Designing a minibinder against a phage tail assembly protein

The target is a phage tail assembly protein from Acetobacter orientalis.

Target sequence: MNSEATVADDLPPTLTIELDPPIEVKGGATYSELNLSEPLSGQVLNAEKHLKGNFGAAELRLYALTLVSQNSGVPMNVLRDYCPIGTLNRAANYLQRFIEAGQGTGAS

Starting binder: SEVERLFEEIKEKMKEVEELFDKAEKKIENGDDDDDDKKDRLDFILFFIRIIKSRFKNLKKNHDGHTESDLEELLDQLEFIYNLLKSLLN

Co-folded model of the target and the binder:
Amino acid sequence: MNSEATVADDLPPTLTIELDPPIEVKGGATYSELNLSEPLSGQVLNAEKHLKGNFGAAELRLYALTLVSQNSGVPMNVLRDYCPIGTLNRAANYLQRFIEAGQGTGAS
Amino acid sequence: SEVERLFEEIKEKMKEVEELFDKAEKKIENGDDDDDDKKDRLDFILFFIRIIKSRFKNLKKNHDGHTESDLEELLDQLEFIYNLLKSLLN
Repeated sequence: MNSEATVADDLPPTLTIELDPPIEVKGGATYSELNLSEPLSGQVLNAEKHLKGNFGAAELRLYALTLVSQNSGVPMNVLRDYCPIGTLNRAANYLQRFIEAGQGTGAS
Repeated sequence: SEVERLFEEIKEKMKEVEELFDKAEKKIENGDDDDDDKKDRLDFILFFIRIIKSRFKNLKKNHDGHTESDLEELLDQLEFIYNLLKSLLN
């Protein structure tokens, strides 16, 4: 019998995603990582402004950018212009897991 | 009713999308595994699926005069995702 009982829902309370290479803004800050944690209600509400009714890929990317920017503290323009899309997607998926956990389990 | 029909249709389409996602994920794991572009696209599709599932769950709990049109939009979004996944498999 294997120890499958030790496999739990793995949502770490914080996640650090390395930016390699670091993002160096000319005349500004250098960003070497995204430091993520459970989003605040206001961060979610601000991001959800992009998801009014009918939305597609563009609105979803704006949702991801807004959510990650507010949570990580990295300015929106820095993420938009310099963050690799795969890194953004990974960050957004992590943060969305908290939002899903808060929605309750009674659906279906 | 039309709303009940749409709920069932979305549930069926969501199952199809999730099965195709699992197939695409498995193919990318087994194929030429340095294809970071495909992995990035798969991560974006996963995020999209998560959002649709959240919204579907909310619509089941909270209905109003817009529920039918909101469900029709979800079905369109699921069809869009299905086509993105098929593109990845080709």

All structures and binding effects here come from computation rather than measurement.

The first step is K57R, in the binder's second helix, where Lys57 only grazes target Gln103 and Gly104. The swap is predicted to be neutral, so the parent sequence, the best design so far, stays. Arginine brushes target Glu100 and Gln103, and binder Glu18, Phe21 and Leu46 reach target Met1. Keeping the same charge at a marginal contact probably changes little.

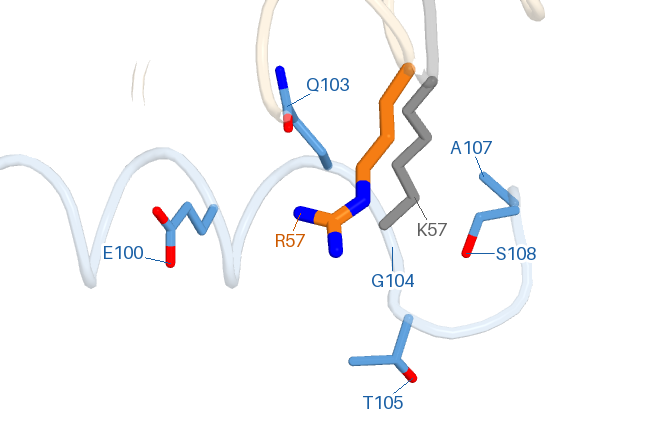
K57R near target Glu100 and Gln103, with the old side chain gray, the new one orange and target residues blue. Dashes in these pictures mark polar contacts in a single prediction; the discussion ignores those that don't recur across predictions.

Next comes D43N/R50N, in the same helix. Binder Asp43 hydrogen-bonds through its backbone to target Asn93. Arg50 also bonds to Asn93, lies against target Gln96 and forms a salt bridge with Glu100, despite the like-charged Arg97 nearby. The pair is predicted to be deleterious and is dropped. No reliable binding mode emerges; the salt bridge may be missed, but either swap could be responsible.

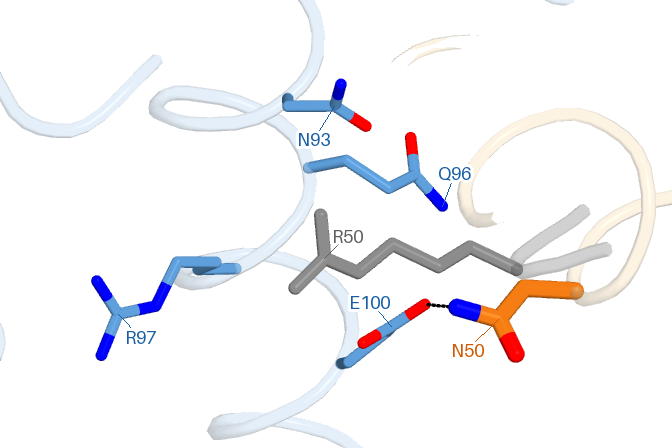
R50N with target Asn93, Gln96, Arg97 and Glu100.

In F44L/K61V, binder Phe44 starts against target Ala57, Leu60, Arg61 and Asn89, while Lys61 bonds to the backbone of target Gln103. The prediction is deleterious, and the parent sequence stands. The binder's placement becomes uncertain. Leucine offers less surface than a ring and valine cannot make lysine's bond, though their effects are not separated here.

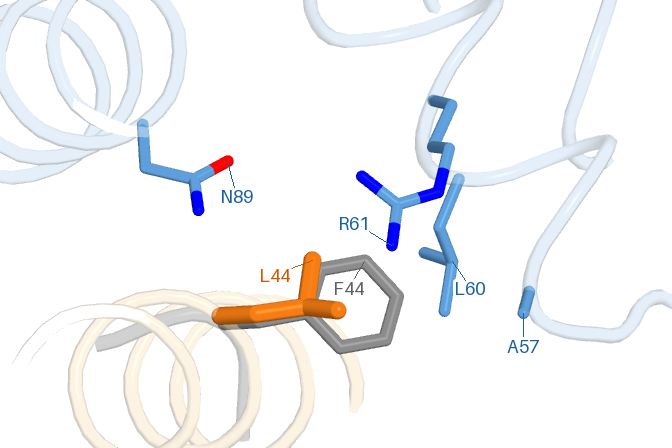
F44L with target Ala57, Leu60, Arg61 and Asn89.

K61N changes only the lysine that bonds to target Gln103. It is predicted to be neutral and is not kept. Asparagine makes no lasting contact, so that bond seems dispensable, which casts suspicion on F44L in the previous step.

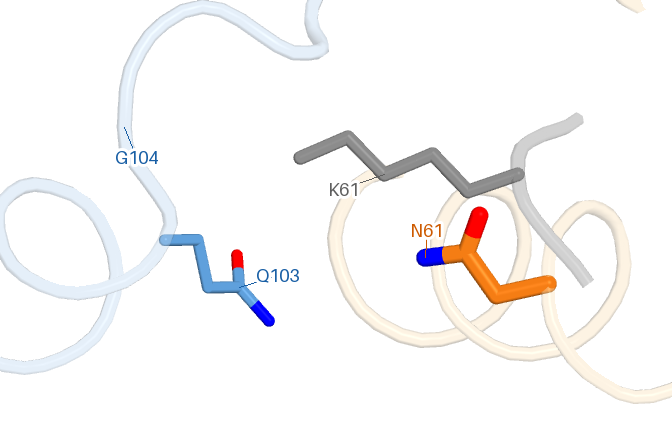
K61N near target Gln103 and Gly104.

R50H replaces the binder's salt-bridge partner for target Glu100. This swap is predicted to be deleterious and is discarded. The complex has no dependable arrangement, perhaps because histidine, shorter and mostly uncharged, cannot reproduce the ion pair.

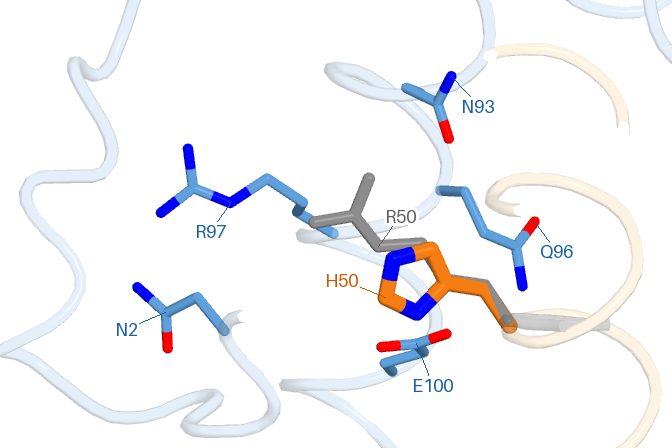
R50H with target Asn93, Gln96, Arg97 and Glu100.

F44Y adds a hydroxyl to the binder ring resting on target Ala57, Leu60, Arg61 and Asn89. A deleterious effect is predicted, leaving the parent sequence unchanged. Again the binder cannot be placed with confidence. The site may demand phenylalanine's size and nonpolar character together.

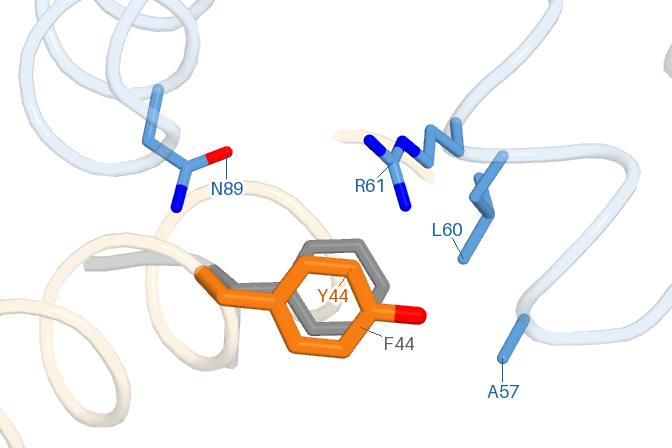
F44Y with target Ala57, Leu60, Arg61 and Asn89.

E73N lies in the binder's third helix, where Glu73 touches Gly53 and Asn54 in a target loop and bonds to the Asn54 backbone. It is predicted to be strongly beneficial and becomes the parent sequence. Asn73 still touches Asn54 but bonds to the backbone of target Phe55. Binder Phe48 gains target Ala57, and binder Leu74 gains Phe55. A shorter, neutral amide plausibly lets the loop settle against both helices.

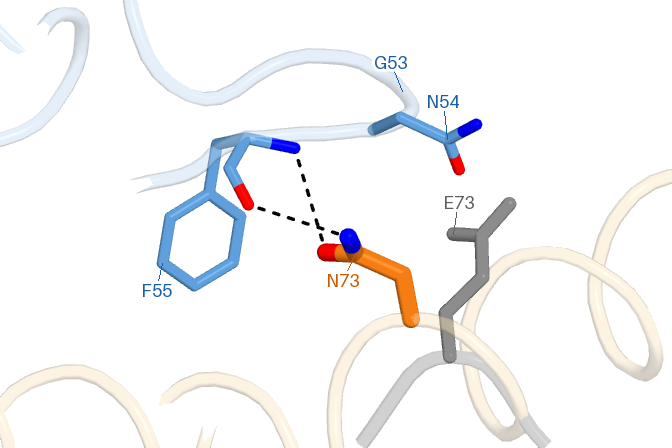
E73N with target Gly53, Asn54 and Phe55.

The following step is D40N/Q77V. Binder Asp40 bonds through its backbone to target Asn89; Gln77, in the third helix, bonds to the backbone of target Phe55. Together the swaps are predicted to be deleterious, and neither is retained. Asn40 keeps its bond, whereas Val77 merely touches Phe55. Binder Arg55 and Phe80 gain loop-side contacts, but Phe44 and Phe47 both lose target Leu60, suggesting a shifted fit.

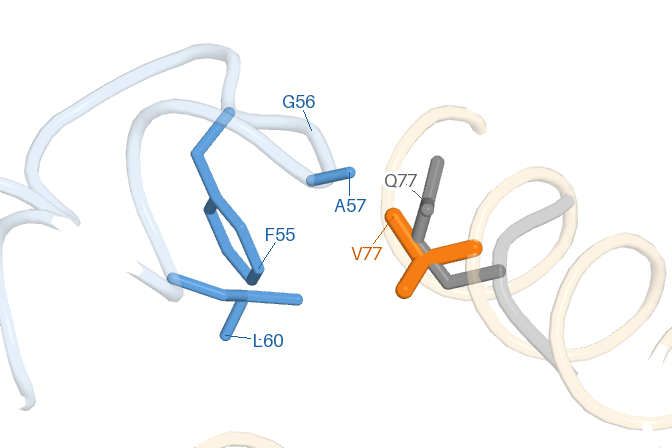
Q77V with target Phe55, Gly56, Ala57 and Leu60.

Q77V alone tests the glutamine's bond to target Phe55. Its predicted effect is strongly deleterious, so Gln77 stays. No trustworthy complex results, probably because valine's side chain cannot hydrogen-bond to the loop. The contacts do not explain why the double swap fares less badly.

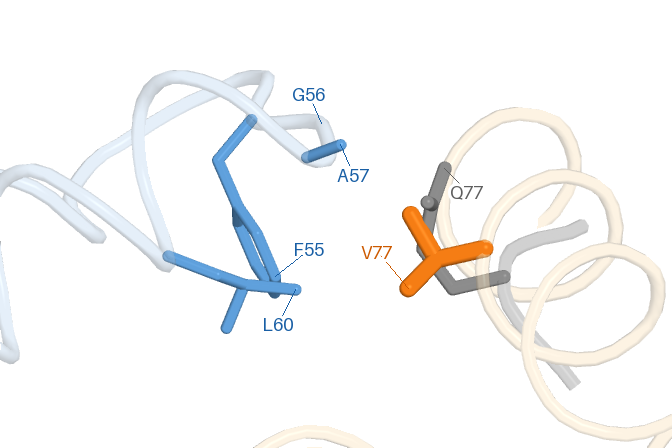
Q77V with target Phe55, Gly56, Ala57 and Leu60.

D36K reverses a charge in the binder's second helix, where Asp36 has no consistent target contact. The swap is predicted to be beneficial and joins the parent sequence. Lysine has no consistent contact either, so the interface offers no explanation. It may ease repulsion within the binder's run of aspartates.

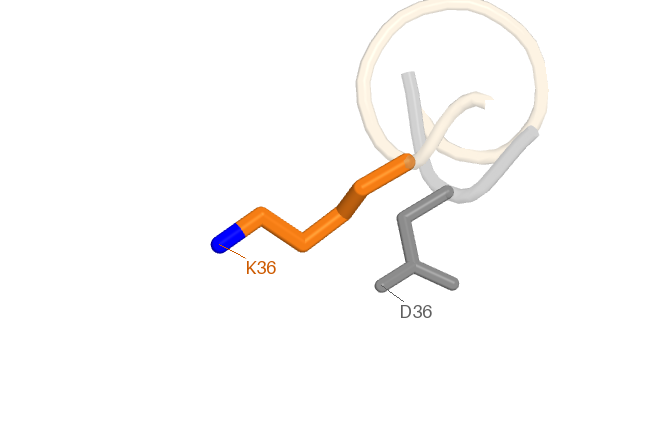
D36K, with no target residue close enough to draw.

L46F enlarges a second-helix residue that touches target Met1 and Asn93. It is predicted to be deleterious and is set aside. Phenylalanine keeps only Met1, so the rigid ring may fit poorly beside Asn93.

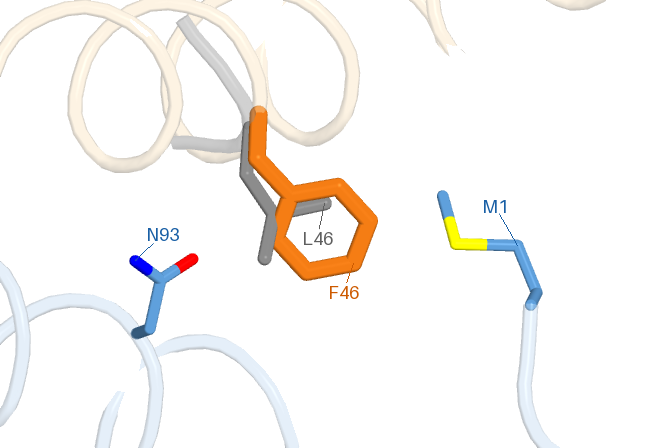
L46F with target Met1 and Asn93.

With L74Y, the step concerns the third-helix leucine lying against target Phe55. The prediction is deleterious, and leucine remains. Tyrosine hardly reaches Phe55; binder Arg55 picks up target Leu51, while binder Ser54 loses its backbone bond to target Gln103. The bulkier side chain may nudge the binder out of position.

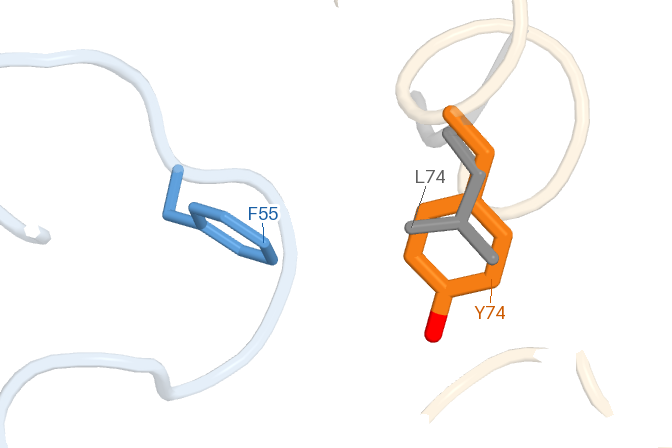
L74Y with target Phe55.

F48T replaces a second-helix ring that spans target Phe55, Gly56, Ala57 and Leu60. This is predicted to be deleterious and is not adopted. Threonine reaches only Leu60, which binder Phe47 now loses. A small branched residue seems unable to cover the patch.

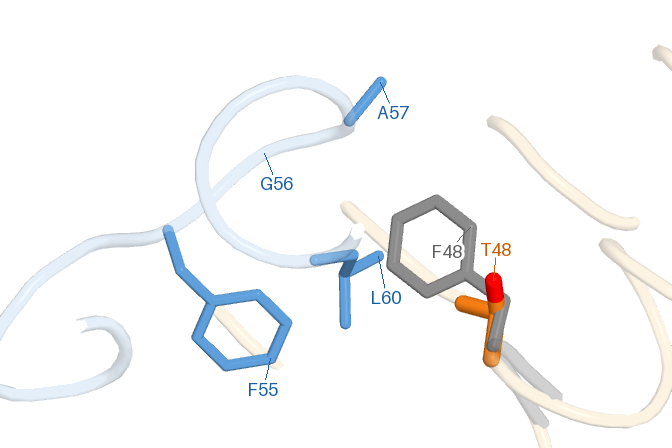
F48T with target Phe55, Gly56, Ala57 and Leu60.

R50Y returns to the binder arginine, which in this parent sequence touches target Gln96 and Arg97 and pairs with Glu100. A strongly deleterious effect is predicted, so arginine stays. Tyrosine contacts target Asn93, Gln96 and Glu100 without a salt bridge, and binder Ser54 loses its backbone bond to Gln103. Asparagine, histidine and tyrosine all lack arginine's long, positively charged side chain, the likely common problem.

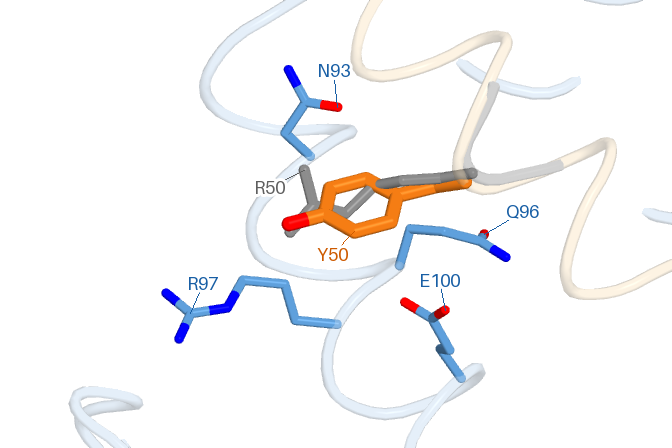
R50Y with target Asn93, Gln96, Arg97 and Glu100.

D37A/I51V changes two second-helix residues. Asp37 has no stable target contact, while Ile51 sits against target Phe55, Leu60, Tyr63 and Gln96. The pair is predicted to be beneficial and is carried forward. Ala37 stays off the interface, and Val51 keeps all those contacts except Phe55. Binder Ser54 gains a bond to Gln96, and binder Arg55 loses one to the backbone of target Leu51. Valine may allow closer seating, or alanine may steady the helix; neither swap is tested alone.

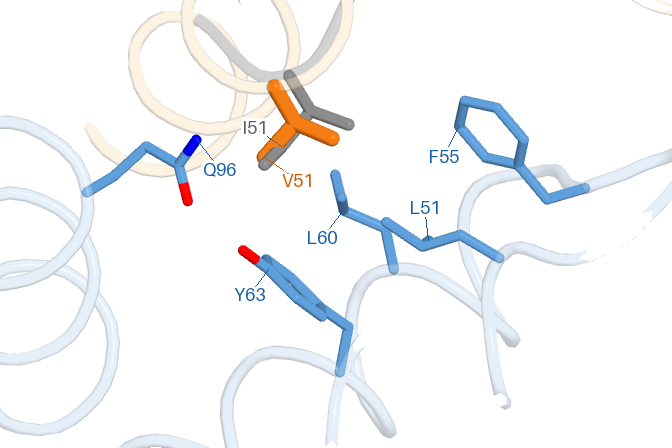
I51V with target Leu51, Phe55, Leu60, Tyr63 and Gln96.

G31D/F48I combines a binder loop glycine, which lacks regular target contact, with the ring covering target Phe55 through Ala57 and Leu60. The step is predicted to be deleterious and is dropped. Asp31 adds no contact, and Ile48 reaches only Leu60. Binder Phe44, Phe47 and Ser54 each lose a contact too. The resemblance to F48T suggests that the ring matters more than hydrophobicity alone, although G31D may contribute.

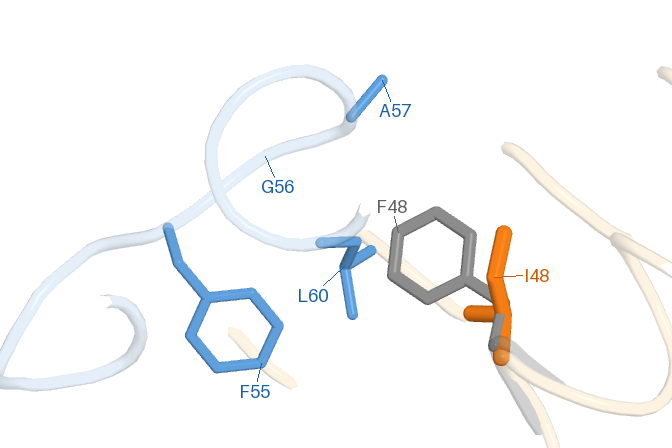
F48I with target Phe55, Gly56, Ala57 and Leu60.

In K57R/I81A, binder Lys57 skims target Gln103, and Ile81, in the third helix, has no persistent target contact. The predicted outcome is deleterious, so the parent sequence is retained. Arg57 now rests on Gln103, and binder Arg55 and Gln77 gain contacts, but Phe48 loses target Gly56 and Ala57, and Asn73 loses its bond to Phe55. Since K57R was predicted to be neutral in an earlier parent sequence, I81A is the likelier cause, perhaps by loosening the binder's own packing.

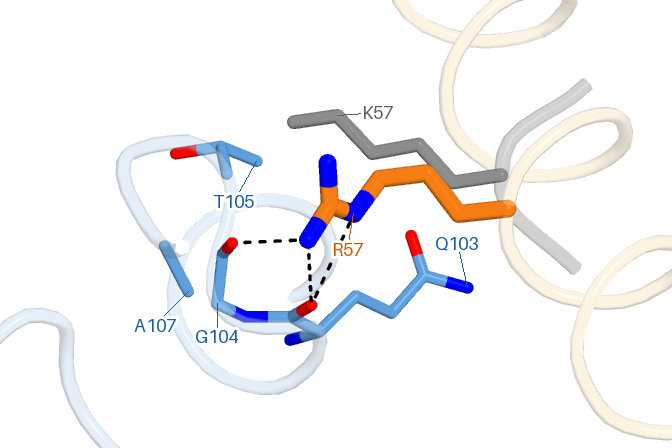
K57R near target Gln103 and Gly104.

The best design carries D36K/D37A/I51V/E73N. It is predicted to bind far better than the starting binder, with a confidently modelled interface.

Final binder: SEVERLFEEIKEKMKEVEELFDKAEKKIENGDDDDKAKKDRLDFILFFIRVIKSRFKNLKKNHDGHTESDLENLLDQLEFIYNLLKSLLN

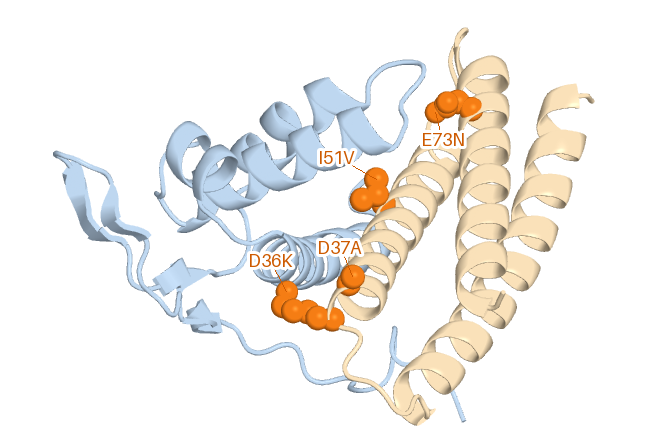
The final complex, with the target pale blue, the binder pale orange and the changed side chains as orange spheres.

For this target, the predictions favor a nonpolar center on the binder's second helix. Phenylalanines at binder positions 44 and 48 cover target Leu60 and its neighbors. Binder Phe47, never swapped, reaches target Leu60, Tyr63, Ala64 and Ala92, and a compact valine fits at binder position 51. Beside this center, binder Arg50 supplies a long positive side chain for target Glu100, and binder Ser54 bonds to target Gln96 and Gln103.

At the target's Phe55 loop, the predictions favor neutral amides at binder positions 73 and 77 to bond with the backbone, and leucine at 74 to meet the ring. Away from the interface, they favor lysine over aspartate at binder position 36. They argue against replacing binder Phe44, Phe48 or Arg50, removing the amide at 77, or putting bulky rings at 46 and 74.